# Designing a minibinder for an ARID domain

The target is an ARID domain-containing protein from Spiralia.

Target sequence: LKQLYELSDDPKRKNFLDDLFSFMQKRGTPVNRIPIMAKQTLDLYELFQLVVSKGGLVEVINKKLWREVTKGLNLPSSITSAAFTLRTQYMKYLYPYECERLKLSTLSELQYAVDGNR

Starting binder sequence: SEEDEYMLRLFARKYFPEMIEVLRKALGMPPDEFEEIIEIIEEWIPYQDEEDAEELRRLIEEVKEARARQ

Co-folded model of the target and the binder:
Amino acid sequence: LKQLYELSDDPKRKNFLDDLFSFMQKRGTPVNRIPIMAKQTLDLYELFQLVVSKGGLVEVINKKLWREVTKGLNLPSSITSAAFTLRTQYMKYLYPYECERLKLSTLSELQYAVDGNR
Amino acid sequence: SEEDEYMLRLFARKYFPEMIEVLRKALGMPPDEFEEIIEIIEEWIPYQDEEDAEELRRLIEEVKEARARQ
Repeated sequence: LKQLYELSDDPKRKNFLDDLFSFMQKRGTPVNRIPIMAKQTLDLYELFQLVVSKGGLVEVINKKLWREVTKGLNLPSSITSAAFTLRTQYMKYLYPYECERLKLSTLSELQYAVDGNR
Repeated sequence: SEEDEYMLRLFARKYFPEMIEVLRKALGMPPDEFEEIIEIIEEWIPYQDEEDAEELRRLIEEVKEARARQ
């Protein structure tokens, strides 16, 4: 988990990660492992910011914006399953936090978006 | 929490077909992507019902064995 804190010196990064990890621990879904994409630590702070800037997970799914998210993370466009990876990791590690802190969507709206497009 | 568990199980069921398809494509991935995809799918196995979990485990083993023969 230290790797996520060291990706930048932005003090908002530390505040976000502390809050996220505490939140997920209390919910019984602790963040125990950080996924790697294209030999890089998946930057959960930047991923969250990018998805939120596009309206939240439901909006990214509905408008199929995963390519733009991949680009914003500076990940190669050649990754075979980028949309699958980013969607599944966001849903597991970030979506409960997005719902609680920002309330950009409901679980029903997410279920509908997933059923309609995937 | 019970809501989080429900959410994860619901989406594991929805994504099960895509996980199967991604595993079938894994043999053609670069080695680092192969390892990443396997790890991601393995993280979701606890949220699958037992039949689907067993099918994912079998396919993961099959794909790892096929990969080793390359």

All structures and outcomes here are computed predictions that no experiment has verified.

## Mutant 1

Problem: The binder changes serine 1 to tryptophan and isoleucine 40 to aspartate. Is this predicted to be affinity-enhancing, affinity-reducing or neutral?

Solution: Affinity-reducing, so the starting design stays. Ser1 shares a backbone hydrogen bond with target Arg27, whereas Trp1 finds no lasting contact. In the binder's second helix, Asp40 trades packing against target Thr85 for hydrogen bonds to Thr88 and Gln89. These may not repay the cost of partly burying a charge.

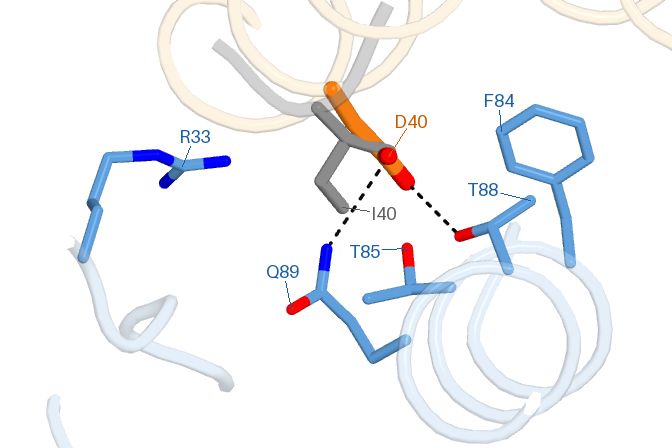
Isoleucine 40 to aspartate near target Thr85, Thr88 and Gln89, with the old side chain gray, the new one orange and target residues blue. Only one of the repeated predictions is pictured each time, with dashes for its possible hydrogen bonds; some don't hold up in repeat predictions, and the text doesn't count them.

## Mutant 2

Problem: Is predicted binding up, down or flat after phenylalanine 11 to glutamate and glutamate 36 to glutamine?

Solution: Far down. Phe11, in the first helix, lies against target Met91, Leu107, Leu110, Gln111 and Val114. Glu11 only grazes this largely nonpolar patch, which probably suits a charge poorly. Gln36 also gives up hydrogen bonds to the target backbone at Ala38 and Lys39, making one at Ile36 instead.

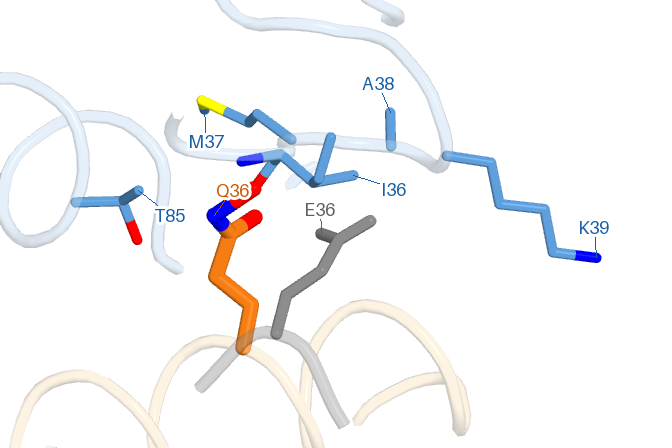
Glutamate 36 to glutamine beside target Ile36 through Lys39 and Thr85.

## Mutant 3

Problem: How would you describe the impact on binding of aspartate 4 to threonine and isoleucine 40 to threonine?

Solution: Positive, the prediction says, and this becomes the best design so far. Thr4 loses the salt bridge to target Arg27 but still rests against it, adding Thr29 and Pro96. Thr40 swaps contact with target Thr85 for a hydrogen bond to Gln89. Unlike aspartate, it does so without a charge, which may help, though either mutation could supply the gain.

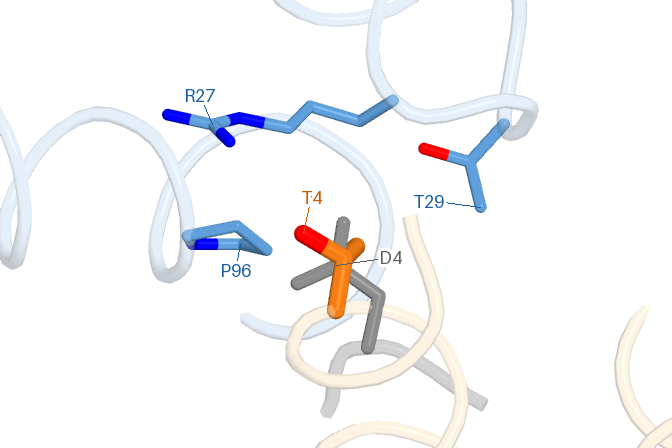
Aspartate 4 to threonine near target Arg27, Thr29 and Pro96.

## Mutant 4

Problem: Do methionine 7 to phenylalanine and glutamate 18 to tryptophan weaken the modelled interaction?

Solution: Yes, greatly. Flexible Met7 fits among target Met91, Tyr95, Pro96 and Cys99, while the rigid Phe7 reaches only Tyr95 and Leu107. Trp18 lies against target Phe84, Arg87 and Arg118 but cannot replace the salt bridge to Arg87. Both lost fit and lost charge pairing may contribute.

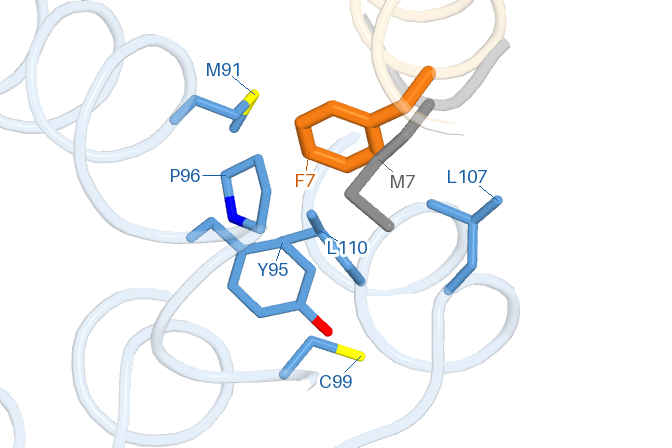
Methionine 7 to phenylalanine among target Met91, Tyr95, Pro96, Cys99 and Leu107.

## Mutant 5

Problem: With lysine 14 to arginine and glutamate 43 to aspartate, is the binder predicted to be stronger than the best design so far?

Solution: No, about equivalent, and neither mutation is kept. Arg14 retains the salt bridge to target Asp115, and Asp43 the one to target Arg33. Preserving both charge pairs may explain why losing contact with target Val114 and a hydrogen bond to Tyr93 matters little.

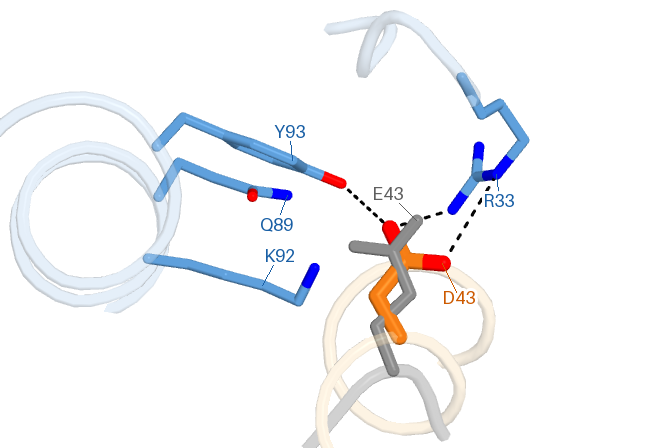
Glutamate 43 to aspartate near target Arg33, Lys92 and Tyr93.

## Mutant 6

Problem: Classify isoleucine 41 to valine plus tyrosine 47 to isoleucine by the expected effect on affinity.

Solution: Affinity-reducing. Ile41 presses against target Phe84, which valine, one carbon smaller, hardly reaches. Position 47 only brushes the target with either side chain, so lost packing on Phe84 is the more visible explanation.

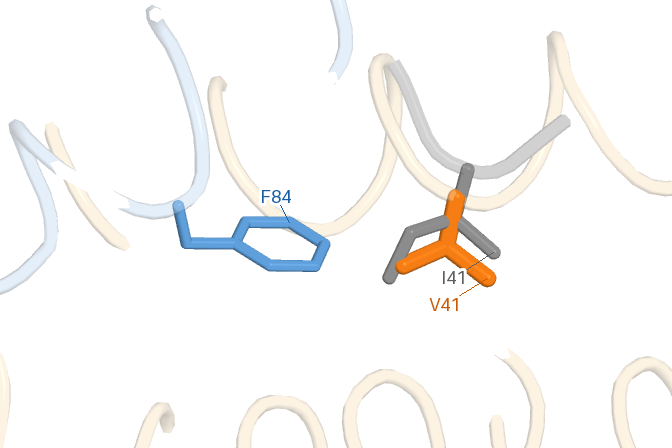
Isoleucine 41 to valine beside target Phe84.

## Mutant 7

Problem: Up, down or flat: computed binding after tyrosine 15 to phenylalanine and glutamate 18 to glycine?

Solution: Down. Phe15 still packs against target Arg87 but lacks the hydroxyl that hydrogen-bonds to it. Gly18 loses the salt bridge to the same arginine and most contact with target Phe84. Arg87 thus loses two polar partners, and glycine may also loosen the helix.

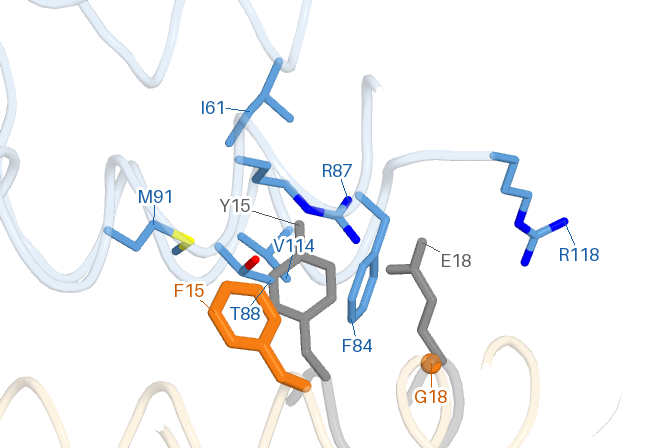
Tyrosine 15 to phenylalanine and glutamate 18 to glycine around target Phe84 and Arg87.

## Mutant 8

Problem: What impact on binding is predicted for lysine 14 to glutamate and methionine 19 to phenylalanine?

Solution: Negligible, most likely, so the best design so far stands. Glu14 replaces a salt bridge to target Asp115 with a like-charge encounter, while Phe19 touches target Phe84 as methionine does. Either that bridge is worth little or Phe19 offsets its loss.

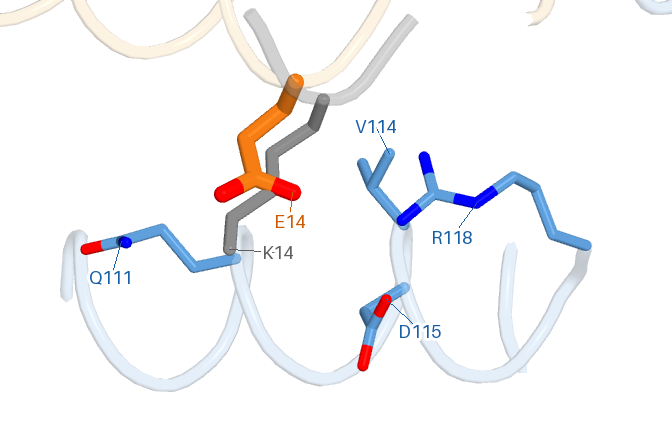
Lysine 14 to glutamate near target Val114, Asp115 and Arg118.

## Mutant 9

Problem: Do tyrosine 15 to lysine and glutamate 33 to leucine weaken predicted binding?

Solution: Yes, severely. The binder can no longer be placed reliably, so its new contacts are unknown. In the earlier arrangement, Lys15 would bring a positive charge near target Arg87, and Leu33 could not make glutamate's hydrogen bonds to target Thr80.

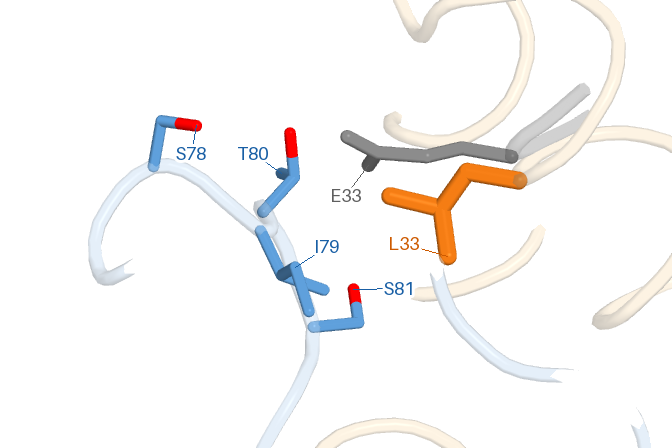
Glutamate 33 to leucine near target Ser78 through Ser81, with the mutant laid onto the earlier design's pose.

## Mutant 10

Problem: Are threonine 4 to phenylalanine and tyrosine 47 to isoleucine expected to give a stronger binder?

Solution: No, a weaker one. Phe4 keeps target Arg27 and Pro96 but loses Thr29, and binder Ser1 lets go of Arg27, suggesting that the ring disturbs this end of the helix. Ile47 makes no stable contact. It appears in mutant 6 too, so it may contribute to both declines.

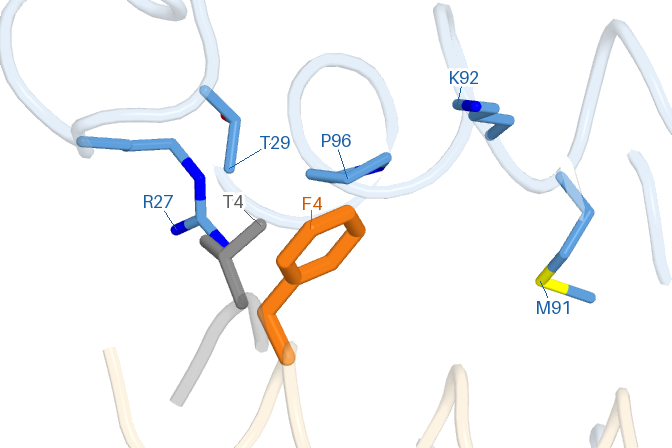
Threonine 4 to phenylalanine near target Arg27, Thr29 and Pro96.

## Mutant 11

Problem: Classify the predicted effect on affinity of valine 22 to phenylalanine and glutamate 36 to threonine.

Solution: Affinity-enhancing, and both mutations carry forward. Phe22 keeps valine's contact with target Phe84 and extends to Ser81. Thr36 exchanges backbone hydrogen bonds at target Ala38 and Lys39 for one at Ile36. Broader packing and a compact polar group beside the target loop are both plausible benefits.

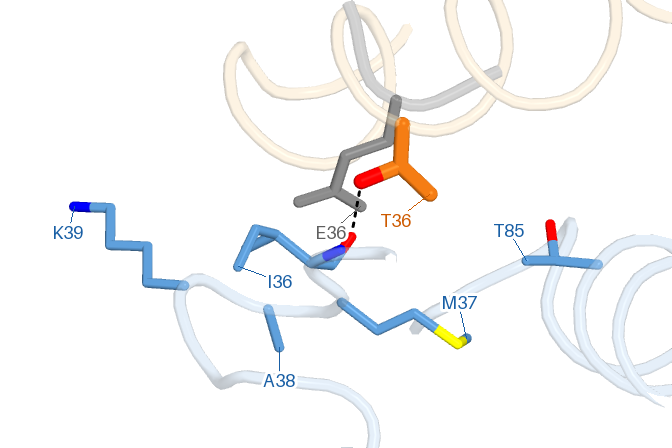
Glutamate 36 to threonine beside target Ile36 through Lys39.

## Mutant 12

Problem: Does modelled binding go up, down or stay flat after leucine 8 to phenylalanine and tryptophan 44 to phenylalanine?

Solution: Up, giving a new best design so far. Phe8 adds target Met91 to leucine's contact with Lys92. Phe44 releases Lys92 but holds target Thr88 and Met91. One side chain grows as the other shrinks, so they may share this surface better. Binder Glu3 also gains a salt bridge to target Arg27.

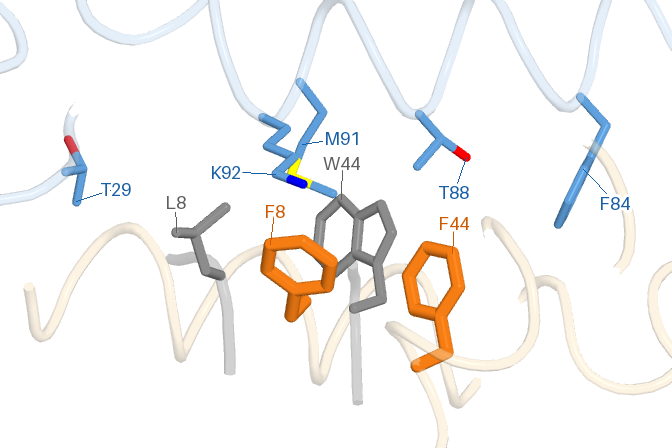
Tryptophan 44 to phenylalanine and leucine 8 to phenylalanine around target Thr88, Met91 and Lys92.

## Mutant 13

Problem: How would you describe the predicted impact of tyrosine 15 to glutamine and phenylalanine 44 to glutamine?

Solution: Strongly negative. Gln15 keeps none of tyrosine's hold on target Arg87 and Val114. Gln44 leaves target Met91 and hydrogen-bonds to Thr85 and Gln89 as the binder shifts position. The new bonds apparently cannot make up for two aromatic rings.

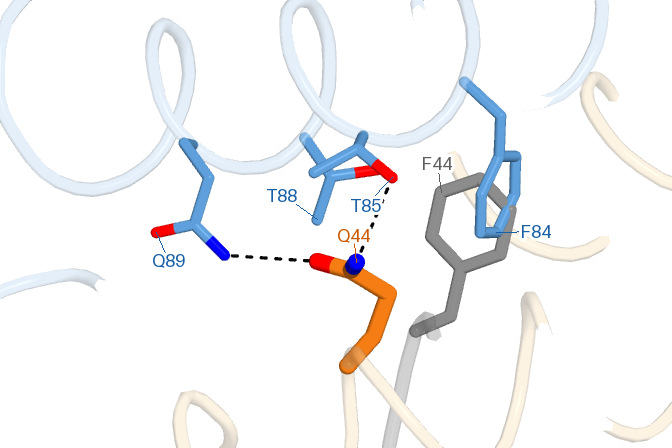
Phenylalanine 44 to glutamine near target Phe84, Thr85, Thr88 and Gln89, with the old binder laid onto the new pose.

## Mutant 14

Problem: Is the computed interaction weakened by tyrosine 15 to tryptophan and threonine 36 to leucine?

Solution: Yes, markedly. Trp15 stays on target Arg87 but trades Val114 for Phe84, and binder Phe11 loses Arg87. Leu36 touches target Pro35, Met37 and Thr85 but forfeits the hydrogen bond to the Ile36 backbone. Added bulk seems a poor substitute for the earlier fit.

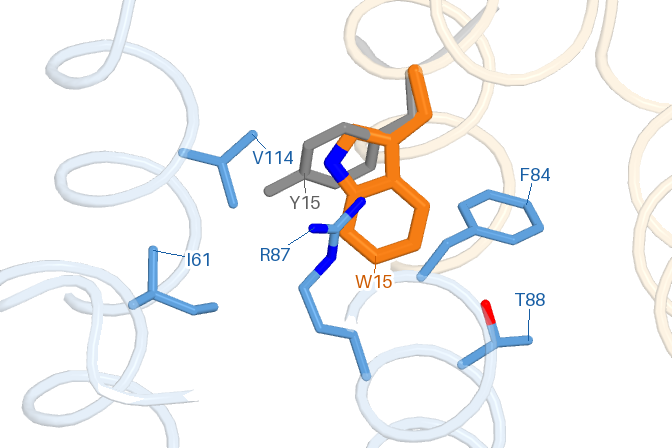
Tyrosine 15 to tryptophan among target Phe84, Arg87 and Val114.

## Mutant 15

Problem: Do glutamate 3 to methionine and lysine 14 to glutamine make a stronger binder in the prediction?

Solution: No, a roughly equivalent one, which is not kept. Met3 exchanges the salt bridge to target Arg27 for packing on Tyr95, Pro96 and Cys99. Gln14 keeps target Val114 and adds a hydrogen bond to Asp115. Gains and losses may simply cancel.

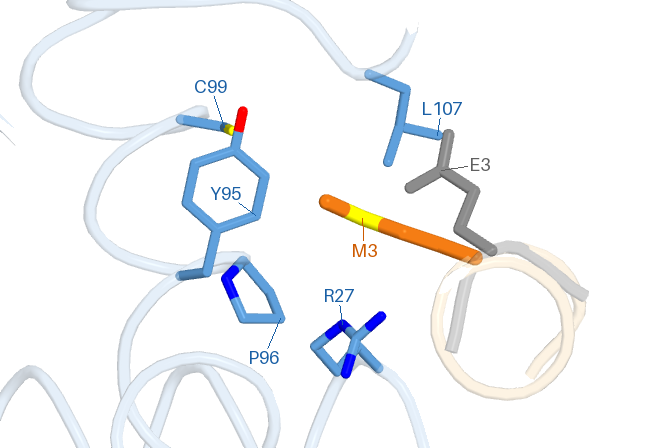
Glutamate 3 to methionine near target Arg27, Tyr95, Pro96, Cys99 and Leu107.

## Mutant 16

Problem: Classify leucine 10 to arginine plus lysine 14 to glutamate by predicted affinity.

Solution: Strongly affinity-reducing. Arg10 forms a salt bridge to target Asp115 but abandons leucine's packing on Leu110 and Val114. Glu14 pairs with target Arg118 while sitting near the like-charged Asp115. Since mutant 8 tolerates Glu14, losing Leu10 is the likelier cause, although the surrounding sequence differs.

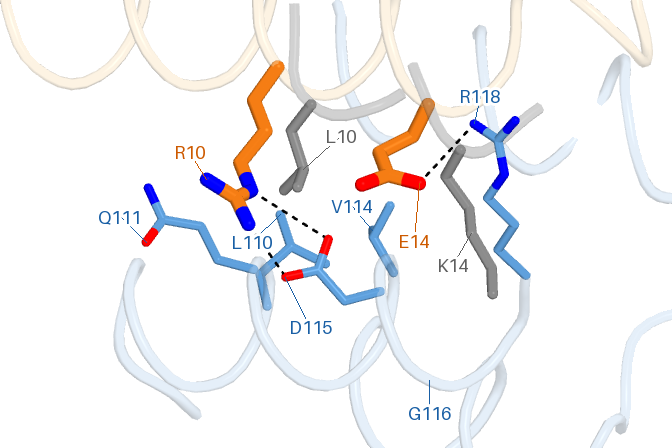
Lysine 14 to glutamate and leucine 10 to arginine near target Leu110, Val114, Asp115 and Arg118.

## Mutant 17

Problem: Up, down or flat: expected binding after tyrosine 6 to histidine and methionine 7 to aspartate?

Solution: Sharply down. His6 loses tyrosine's packing on target Leu107 and its hydrogen bond to Gln111. Of methionine's target partners Met91, Tyr95, Leu107 and Leu110, Asp7 retains only Leu107. A short, charged side chain probably serves this hydrophobic patch badly.

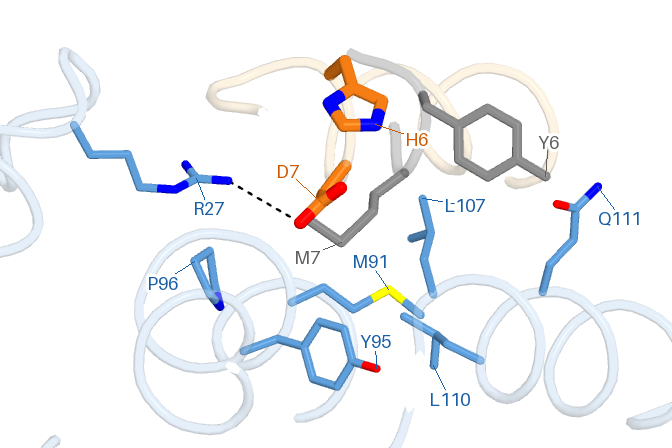
Methionine 7 to aspartate and tyrosine 6 to histidine near target Met91, Tyr95, Leu107, Leu110 and Gln111.

## Mutant 18

Problem: What is the modelled impact on binding of tyrosine 15 to glutamine and glutamate 39 to arginine?

Solution: Very negative, with no trustworthy placement of the binder. Gln15 again removes the ring that lies against target Arg87 and Val114. Glu39 only skims target Arg33, but an arginine there could repel it. The parallel with mutant 13 points toward the loss of Tyr15.

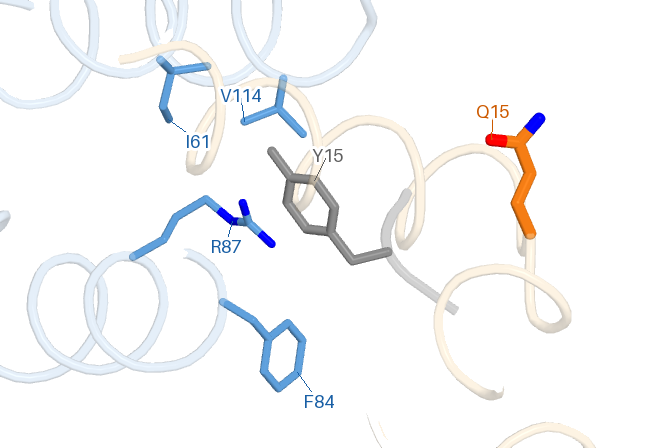
Tyrosine 15 to glutamine near target Phe84, Arg87 and Val114, with the mutant laid onto the earlier design's pose.

## What this target wants

The best design overall is mutant 12, which carries Thr4, Phe8, Phe22, Thr36, Thr40 and Phe44. It is predicted to bind far better than the start, with a confidently modelled interface.

Final binder sequence: SEETEYMFRLFARKYFPEMIEFLRKALGMPPDEFETIIETIEEFIPYQDEEDAEELRRLIEEVKEARARQ

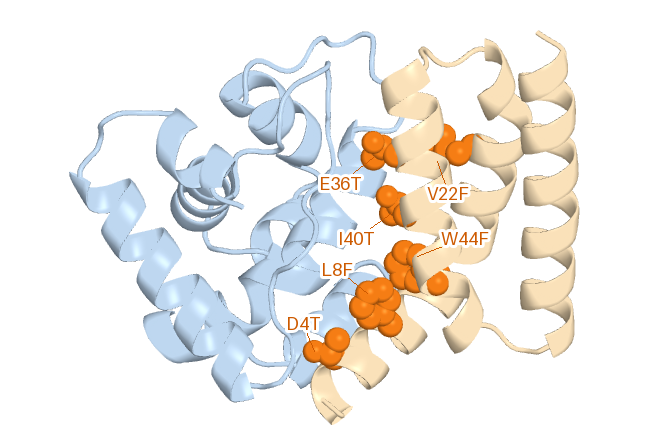
The final complex, with the target pale blue, the binder pale orange and side chains that differ from the start as orange spheres.

Because mutations come in pairs, every single-position preference is an inference. The predictions favor nonpolar binder side chains at Met7, Leu10 and Phe11, covering target Met91, Tyr95, Leu107, Leu110 and Val114, with Phe8 and Phe44 also meeting Met91. Around target Phe84, they favor Phe22 and the full reach of Ile41.

At target Arg87, they favor Tyr15 alongside the negative charge of Glu18, and every mutant replacing either fares worse. Small, uncharged threonines suit binder positions 4, 36 and 40, while position 14 appears more permissive.

The predictions argue against charges at binder positions 7, 10 and 11, extra bulk at 4 and 15, and trading hydrophobic packing for new salt bridges or hydrogen bonds in the main patch.